Substitutions in a nanobody against an archaeal riboflavin kinase

The target was riboflavin kinase from Candidatus Thermoplasmatota: MILEGVVVSGLGRGGHFLSIPHYRRLLSEITGFEPYPGTLNVLVGRDRALSAVLRGLRIPEAVVDGRTYGGAWLAPVEIVGNPEIPAWAILPDRSAHPDQLEIISDRNLRRALGLRDGDRILLRVKSI

The starting binder was this nanobody: QVQLQESGGGLVQAGSSLRLACAATGSTFIINSMGWYRQAPGKQRGMVAIIRRSGKAKYADSVKGRFTISRDNAKNTVYLQMNSLKPEDTATYYCHAFQYTIIGGIVIVREYWGQGTQVTVSS

Folding the sequences together gives this model.
Amino acid sequence: MILEGVVVSGLGRGGHFLSIPHYRRLLSEITGFEPYPGTLNVLVGRDRALSAVLRGLRIPEAVVDGRTYGGAWLAPVEIVGNPEIPAWAILPDRSAHPDQLEIISDRNLRRALGLRDGDRILLRVKSI
Amino acid sequence: QVQLQESGGGLVQAGSSLRLACAATGSTFIINSMGWYRQAPGKQRGMVAIIRRSGKAKYADSVKGRFTISRDNAKNTVYLQMNSLKPEDTATYYCHAFQYTIIGGIVIVREYWGQGTQVTVSS
């Protein structure tokens, strides 16, 4: 499955899922890399965002120290043209923008790819 | 389910060495990371060292260069070699294990704690 998306701003709060130590540790173990503490937000539309991750992995909600944290769907992706850069798409349950995917990597993807808001990016959704 | 059994604690003089071990039993799934935390009276439990299944390790700044964590994946056992012990290393040392598995596309996370082993370092 190939997605075309538009790079958008996360209003400085991108990567909220990564800010939670429980999920950050889990993502580090699942992906095999230490996530850069920020996401590339990519507008793809709600139906395409959901279709991209529904066959991926489900992280259910969790209770950590008496607090309930929402879960997420996640899937590995290839950045078309840059297959060497590791990346995963995340769709958090409590996203304010369910038409966007949050892309994580071991590096700042905006900087590594020279991306700005409004730029187009192609992602190939990978099988687990 | 998974049980963690610590060993190797004790009372030693400053400058001495100790080796802690923690064996994990009862798991049918891979244990992704294992480690050691410590808690002194009146203090919060803090990370000492964590080691992934790959062997990649992380240490608290206060123990770098003095402590070495290692693991035997076949035995699901983690070790902490503690050299140049100081009185401030006195604490209860707790083994910790972090495990995830995937069942039907769902990630299941479990964490386990040992009962703790006392390390006391006298002047």

Residues are numbered sequentially along each chain, not by an antibody scheme. All structures and binding outcomes here were computed, not measured.

The site had two main parts. One was a target helix bearing H22, R25, L26, S28, E29 and I30, and the other a strand, L57 to I59, preceded by a loop with R55. The nanobody's CDR3 spanned both, laying F98, Y100 and V109 on the helix and pairing with the backbone of target R58 through G105 and V107. Each variant was made from the working design, the best so far, and compared with it.

We began with V109→A in CDR3, which gave a large predicted gain. Valine had rested on target H22 and L26. Alanine kept only L26, while binder E111 now packed against H22. The smaller side chain may have let this end of the loop settle against the helix. This variant became the working design.

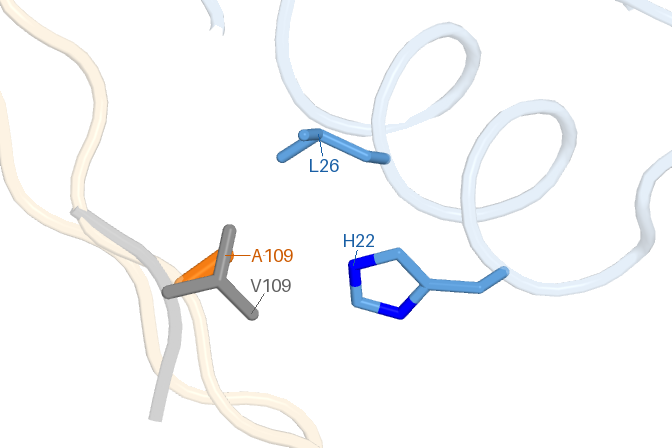
V109→A beside target H22 and L26, with the old side chain gray, the new one orange and target residues blue. Each close-up shows one of several predicted models, with close polar atoms joined by dashes; the description keeps to bonds found in a majority of the models.

F98→Y, also in CDR3, was predicted to impair binding severely. Tyrosine kept phenylalanine's contacts with target R25, L26 and E29 and added hydrogen bonds to the backbone of H22 and L26. Why did that not help? Helical backbone groups usually have partners already, so the new bonds may not have repaid the cost of burying a hydroxyl.

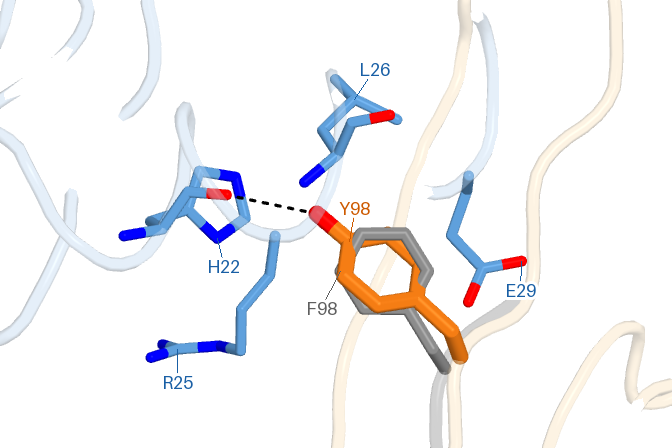
F98→Y with target H22, R25, L26 and E29.

The next variant combined F98→L, G105→R and V107→I, all in CDR3, and was more likely to bind, by the model. Leucine kept target R25 and E29 but let go of L26. Arginine preserved the backbone pairing with target R58, and also lay against R55 and hydrogen-bonded to its backbone. Isoleucine put a slightly larger hydrocarbon into valine's place among L26, I30, L57, R58 and I59. In CDR1, N32 and S33 came into contact with target E29. The credit could not be divided from this variant alone, and all three substitutions were carried forward.

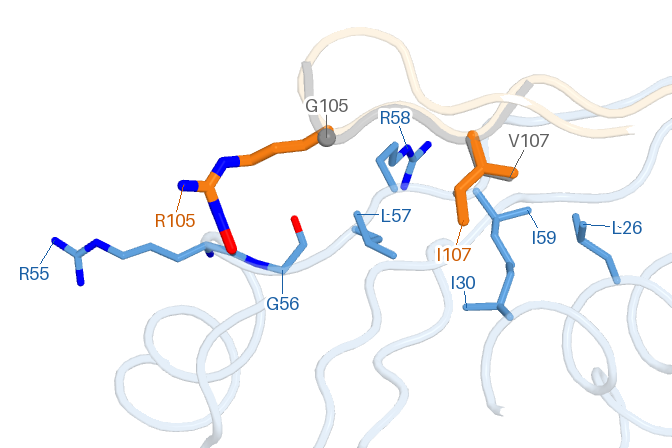
V107→I and G105→R with target L26, I30 and R55 through I59.

I106→T left predicted binding about the same. Threonine lay against target R58 and P60 just as isoleucine had, suggesting that this CDR3 position could accept a more polar branched side chain. The working design kept isoleucine.

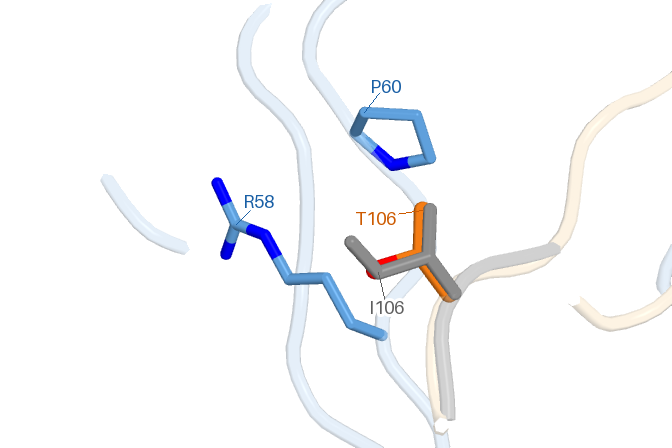
I106→T with target R58 and P60.

F29→G in CDR1 made no appreciable difference to the prediction. Neither residue touched the target consistently, which probably explains how a whole ring could go unmissed. The substitution was not adopted.

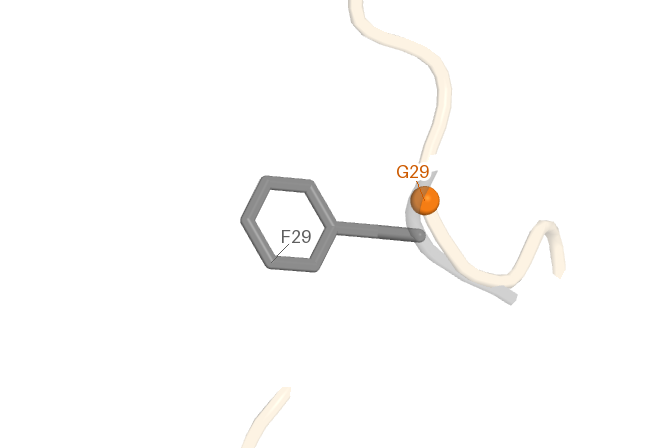
F29→G, with no target residue near enough to draw.

In CDR2, R52→M brought a predicted loss. Arginine had hydrogen-bonded to the side chain and backbone of target S28, formed a salt bridge with E29 and touched G32. Methionine merely leaned on S28 and E29. This polar end of the helix seemed to call for a charged hydrogen-bond donor, which methionine is not.

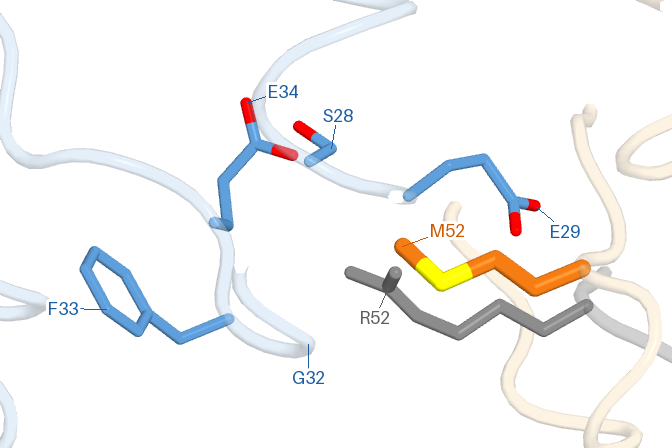
R52→M with target S28, E29, G32, F33 and E34.

N32→Y, L98→I and I107→K together made the nanobody far less likely to bind, by the model. No reliable arrangement of the complex emerged, so there were no new contacts to read. Binder N32 and L98 had both touched target E29, and I107 had sat among hydrophobic side chains. A lysine there was a plausible culprit, though the other two changes could have contributed.

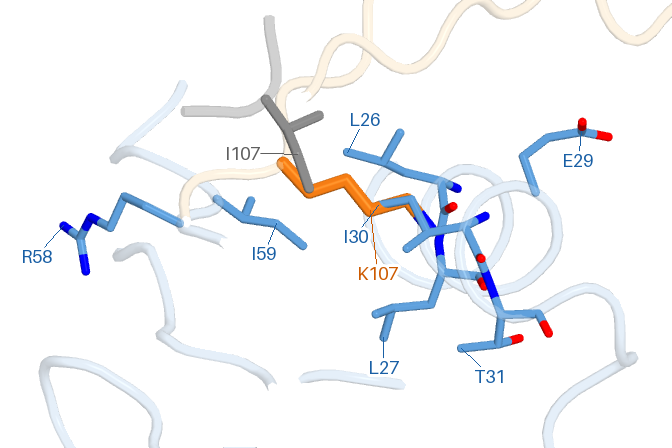
I107→K, laid onto the earlier design's pose, with target L26, L27, E29, I30, T31, R58 and I59.

R105→E was predicted to destabilize the complex. Glutamate did form a salt bridge with target R55, but the hydrogen bonds to the backbones of R55 and R58 disappeared. The nanobody shifted, bringing framework Y37 onto target R25 and E29 and taking N32 and S33 off E29. Apparently, pairing opposite charges was worth less than holding the loop against the target's backbone.

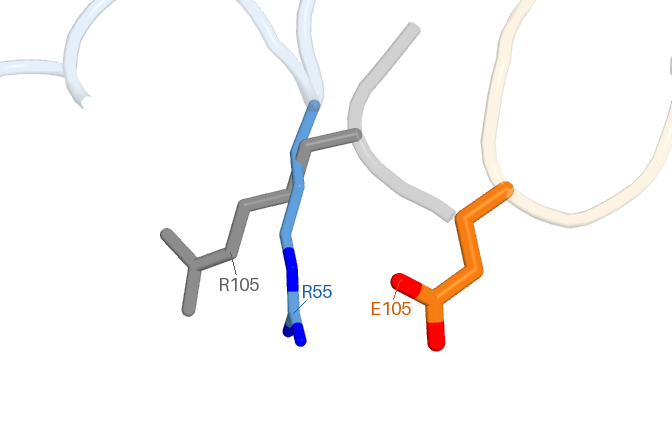
R105→E beside target R55, with the old binder laid onto the new pose.

A large predicted loss followed from S33→E, K58→T and R105→K, one in each CDR. The model could not place this variant with confidence. Serine had touched target E29, so glutamate risked repulsion. Binder K58 had formed a salt bridge with target E34, which threonine could not, though it had also been near the like-charged R24. Lysine at 105 kept the charge but lacked arginine's broad hydrogen-bonding tip. Their separate effects remained unknown.

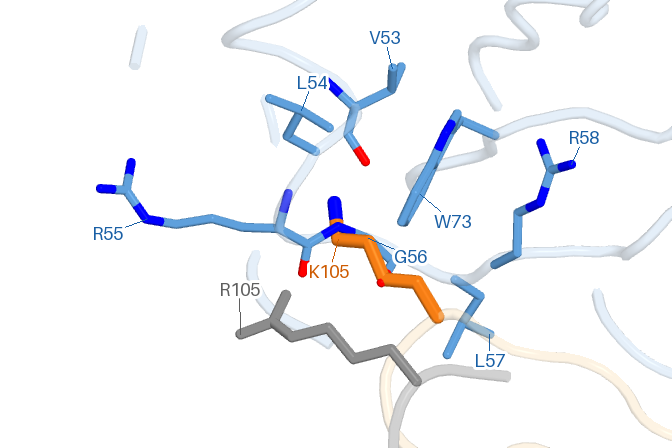
R105→K, laid onto the earlier design's pose, with target V53 through R58 and W73.

Reverting with R105→G was predicted to impair binding. Glycine made no lasting contact, and the nanobody shifted much as it had with glutamate. Glycine had paired with target R58 in the starting design, but did not in this setting. The result isolated one part of the earlier triple substitution: with L98 and I107 present, the arginine contributed to predicted binding.

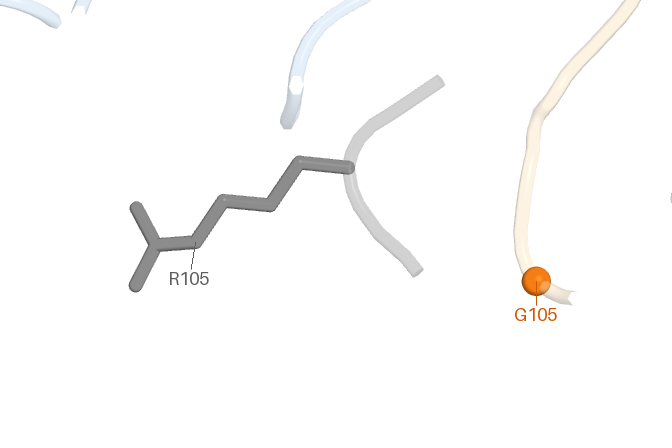
R105→G, with the old binder laid onto the new pose and no target residue near enough to draw.

S33→I, H96→L and R105→S were together predicted to destabilize the complex greatly. Isoleucine still touched target E29, and leucine, at the base of CDR3, packed on R25, which histidine had only grazed. Serine kept the backbone pairing with target R58 but gave up arginine's hold on R55, and binder L98 lost E29. The missing hold may have mattered, but no single substitution could be blamed here.

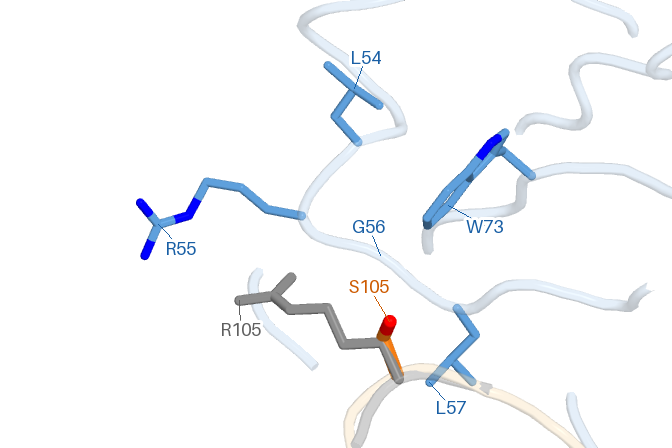
R105→S with target L54, R55, G56, L57 and W73.

E111→T, late in CDR3, was predicted to improve binding. Threonine retained glutamate's hydrogen bond and packing with target H22 while giving up the salt bridge to R25. Elsewhere, binder Y37 met target P21, I50 met R25 and L98 reached L26, although S33 eased off E29 and binder K58 lost its salt bridge to E34. Perhaps the shorter, neutral side chain let the helix nestle closer, outweighing the exposed charge pairs. This became the working design.

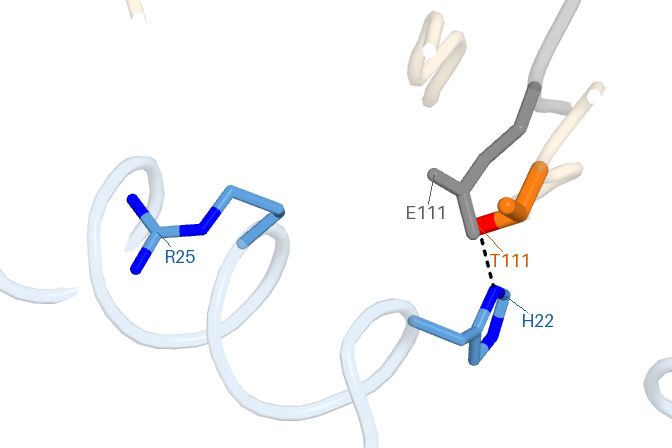
E111→T with target H22 and R25.

With N32→D, R52→K and I107→W, the nanobody was much less likely to bind, by the model, and had no dependable docked position. Each change carried a risk. Aspartate put a negative charge where asparagine had touched target E29, lysine might not reproduce arginine's bonds to S28, and tryptophan was bulky for the space between helix and strand. The variant could not tell these apart.

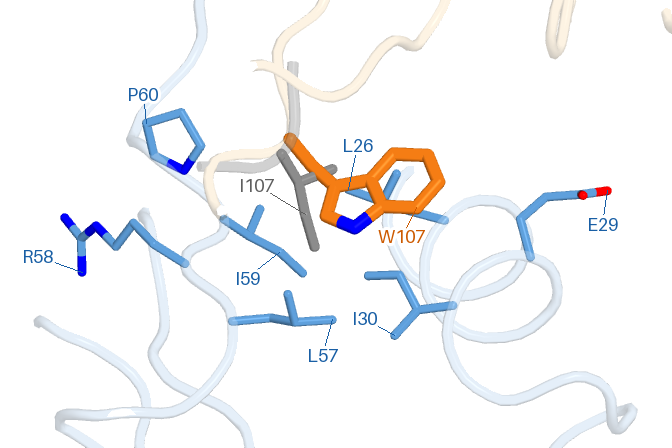
I107→W with target L26, E29, I30 and L57 through P60.

I107→R alone produced a large predicted loss. Isoleucine had lain among target L26, I30, L57 and I59 while its backbone paired with R58. With arginine, the model found no convincing complex. This hydrophobic patch was probably a poor home for a long, charged side chain, which would also fit the earlier variant containing lysine.

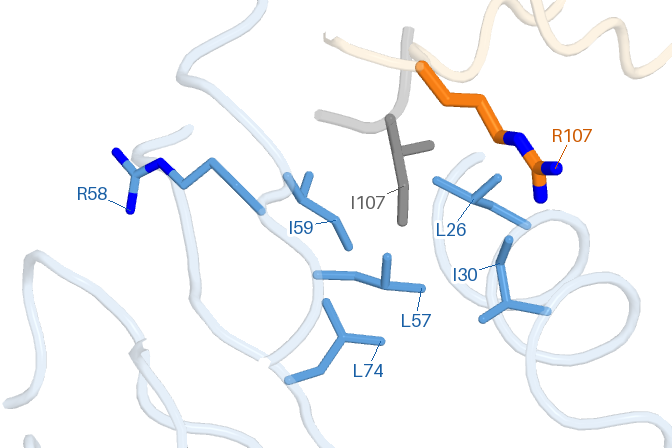
I107→R, laid onto the earlier design's pose, with target L26, I30, L57, R58, I59 and L74.

The combination of S33→D, A109→P and T111→D was predicted to impair binding badly. Again the nanobody could not be positioned reliably. Aspartate at 33 may have been repelled by target E29, proline may have distorted the CDR3 backbone over L26, and aspartate at 111 may have upset the contact with H22. None was tested separately.

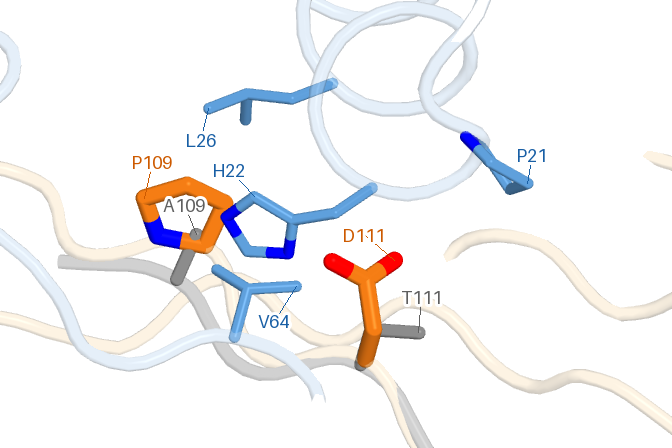
A109→P and T111→D, laid onto the earlier design's pose, with target P21, H22, L26 and V64.

R105→S, this time by itself, was predicted to destabilize the complex strongly. Arginine had been lying along target R55 and L57, with hydrogen bonds to the backbones of R55 and R58, whereas serine only brushed R55. The nanobody shifted, Y37 left target P21 and I50 left R25, and new hydrogen bonds to E29 did not compensate. Taken with glutamate and glycine, this suggested that arginine's reach and donor groups anchored the loop.

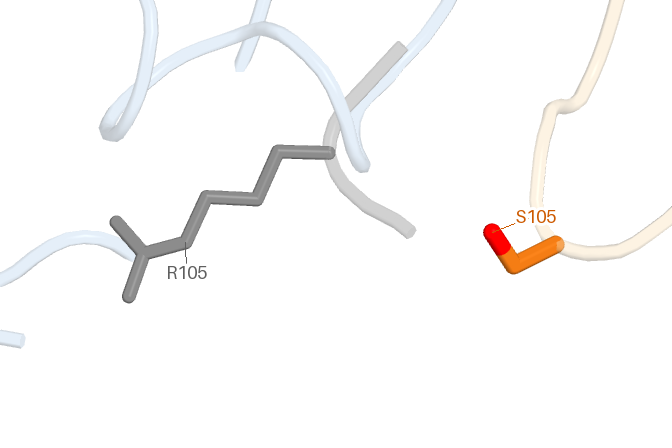
R105→S, with the old binder laid onto the new pose and no target residue near enough to draw.

S33→H in CDR1 led to a large predicted loss. Serine had only skimmed target R25 and E29, yet histidine left the model without a trustworthy complex. So light a contact does not explain the result, though there may simply have been no room for a ring.

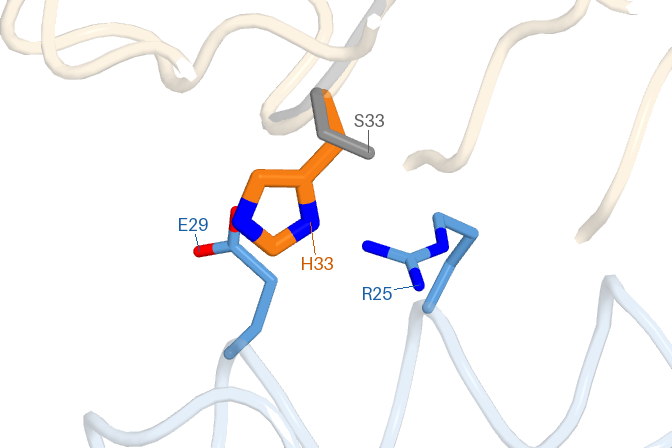
S33→H, laid onto the earlier design's pose, with target R25 and E29.

Y100→S in CDR3 made the nanobody far less likely to bind, by the model. Tyrosine had covered target L26, E29 and I30, while serine scarcely reached L26. Framework W113 also came off target P21, and binder K58 regained its salt bridge with E34 while nearing R24. The ring's broad cover of the helix was probably what was missed.

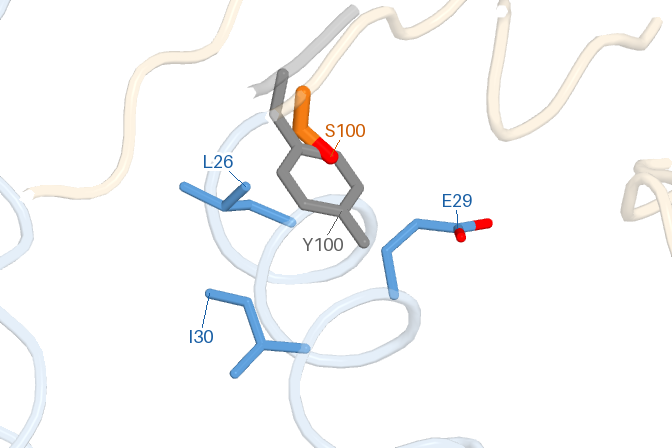
Y100→S with target L26, E29 and I30.

The best design overall carried F98→L, G105→R, V107→I, V109→A and E111→T. It showed a large predicted gain over the start, with a confidently modelled interface.

Its sequence was: QVQLQESGGGLVQAGSSLRLACAATGSTFIINSMGWYRQAPGKQRGMVAIIRRSGKAKYADSVKGRFTISRDNAKNTVYLQMNSLKPEDTATYYCHALQYTIIGRIIIARTYWGQGTQVTVSS

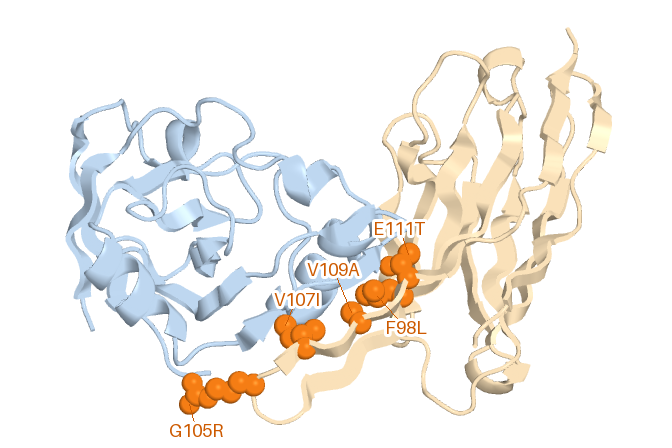
The final complex, with the target pale blue, the binder pale orange and side chains that differ from the start as orange spheres.

So what does this target want? The predictions favor a CDR3 that covers the hydrophobic surface of target L26, I30, L57 and I59 and pairs with the backbone of R58. On the binder, that means a branched aliphatic side chain at 107, a broad ring at 100, and arginine at 105 reaching the backbone of target R55. Along the helix, they favor a nonpolar residue at 98, a small one at 109, threonine at 111 against target H22, and arginine at 52 bonding to S28. Serine is best kept at 33, while 29 and 106 tolerated the changes tried.

The predictions argue against a positive charge at 107, tyrosine at 98, a larger residue at 33, and trimming the side chains at 100 or 105. They also caution against judging a substitution by its salt bridges: gaining one with target R55 came with a predicted loss, and surrendering one with R25 came with a predicted gain.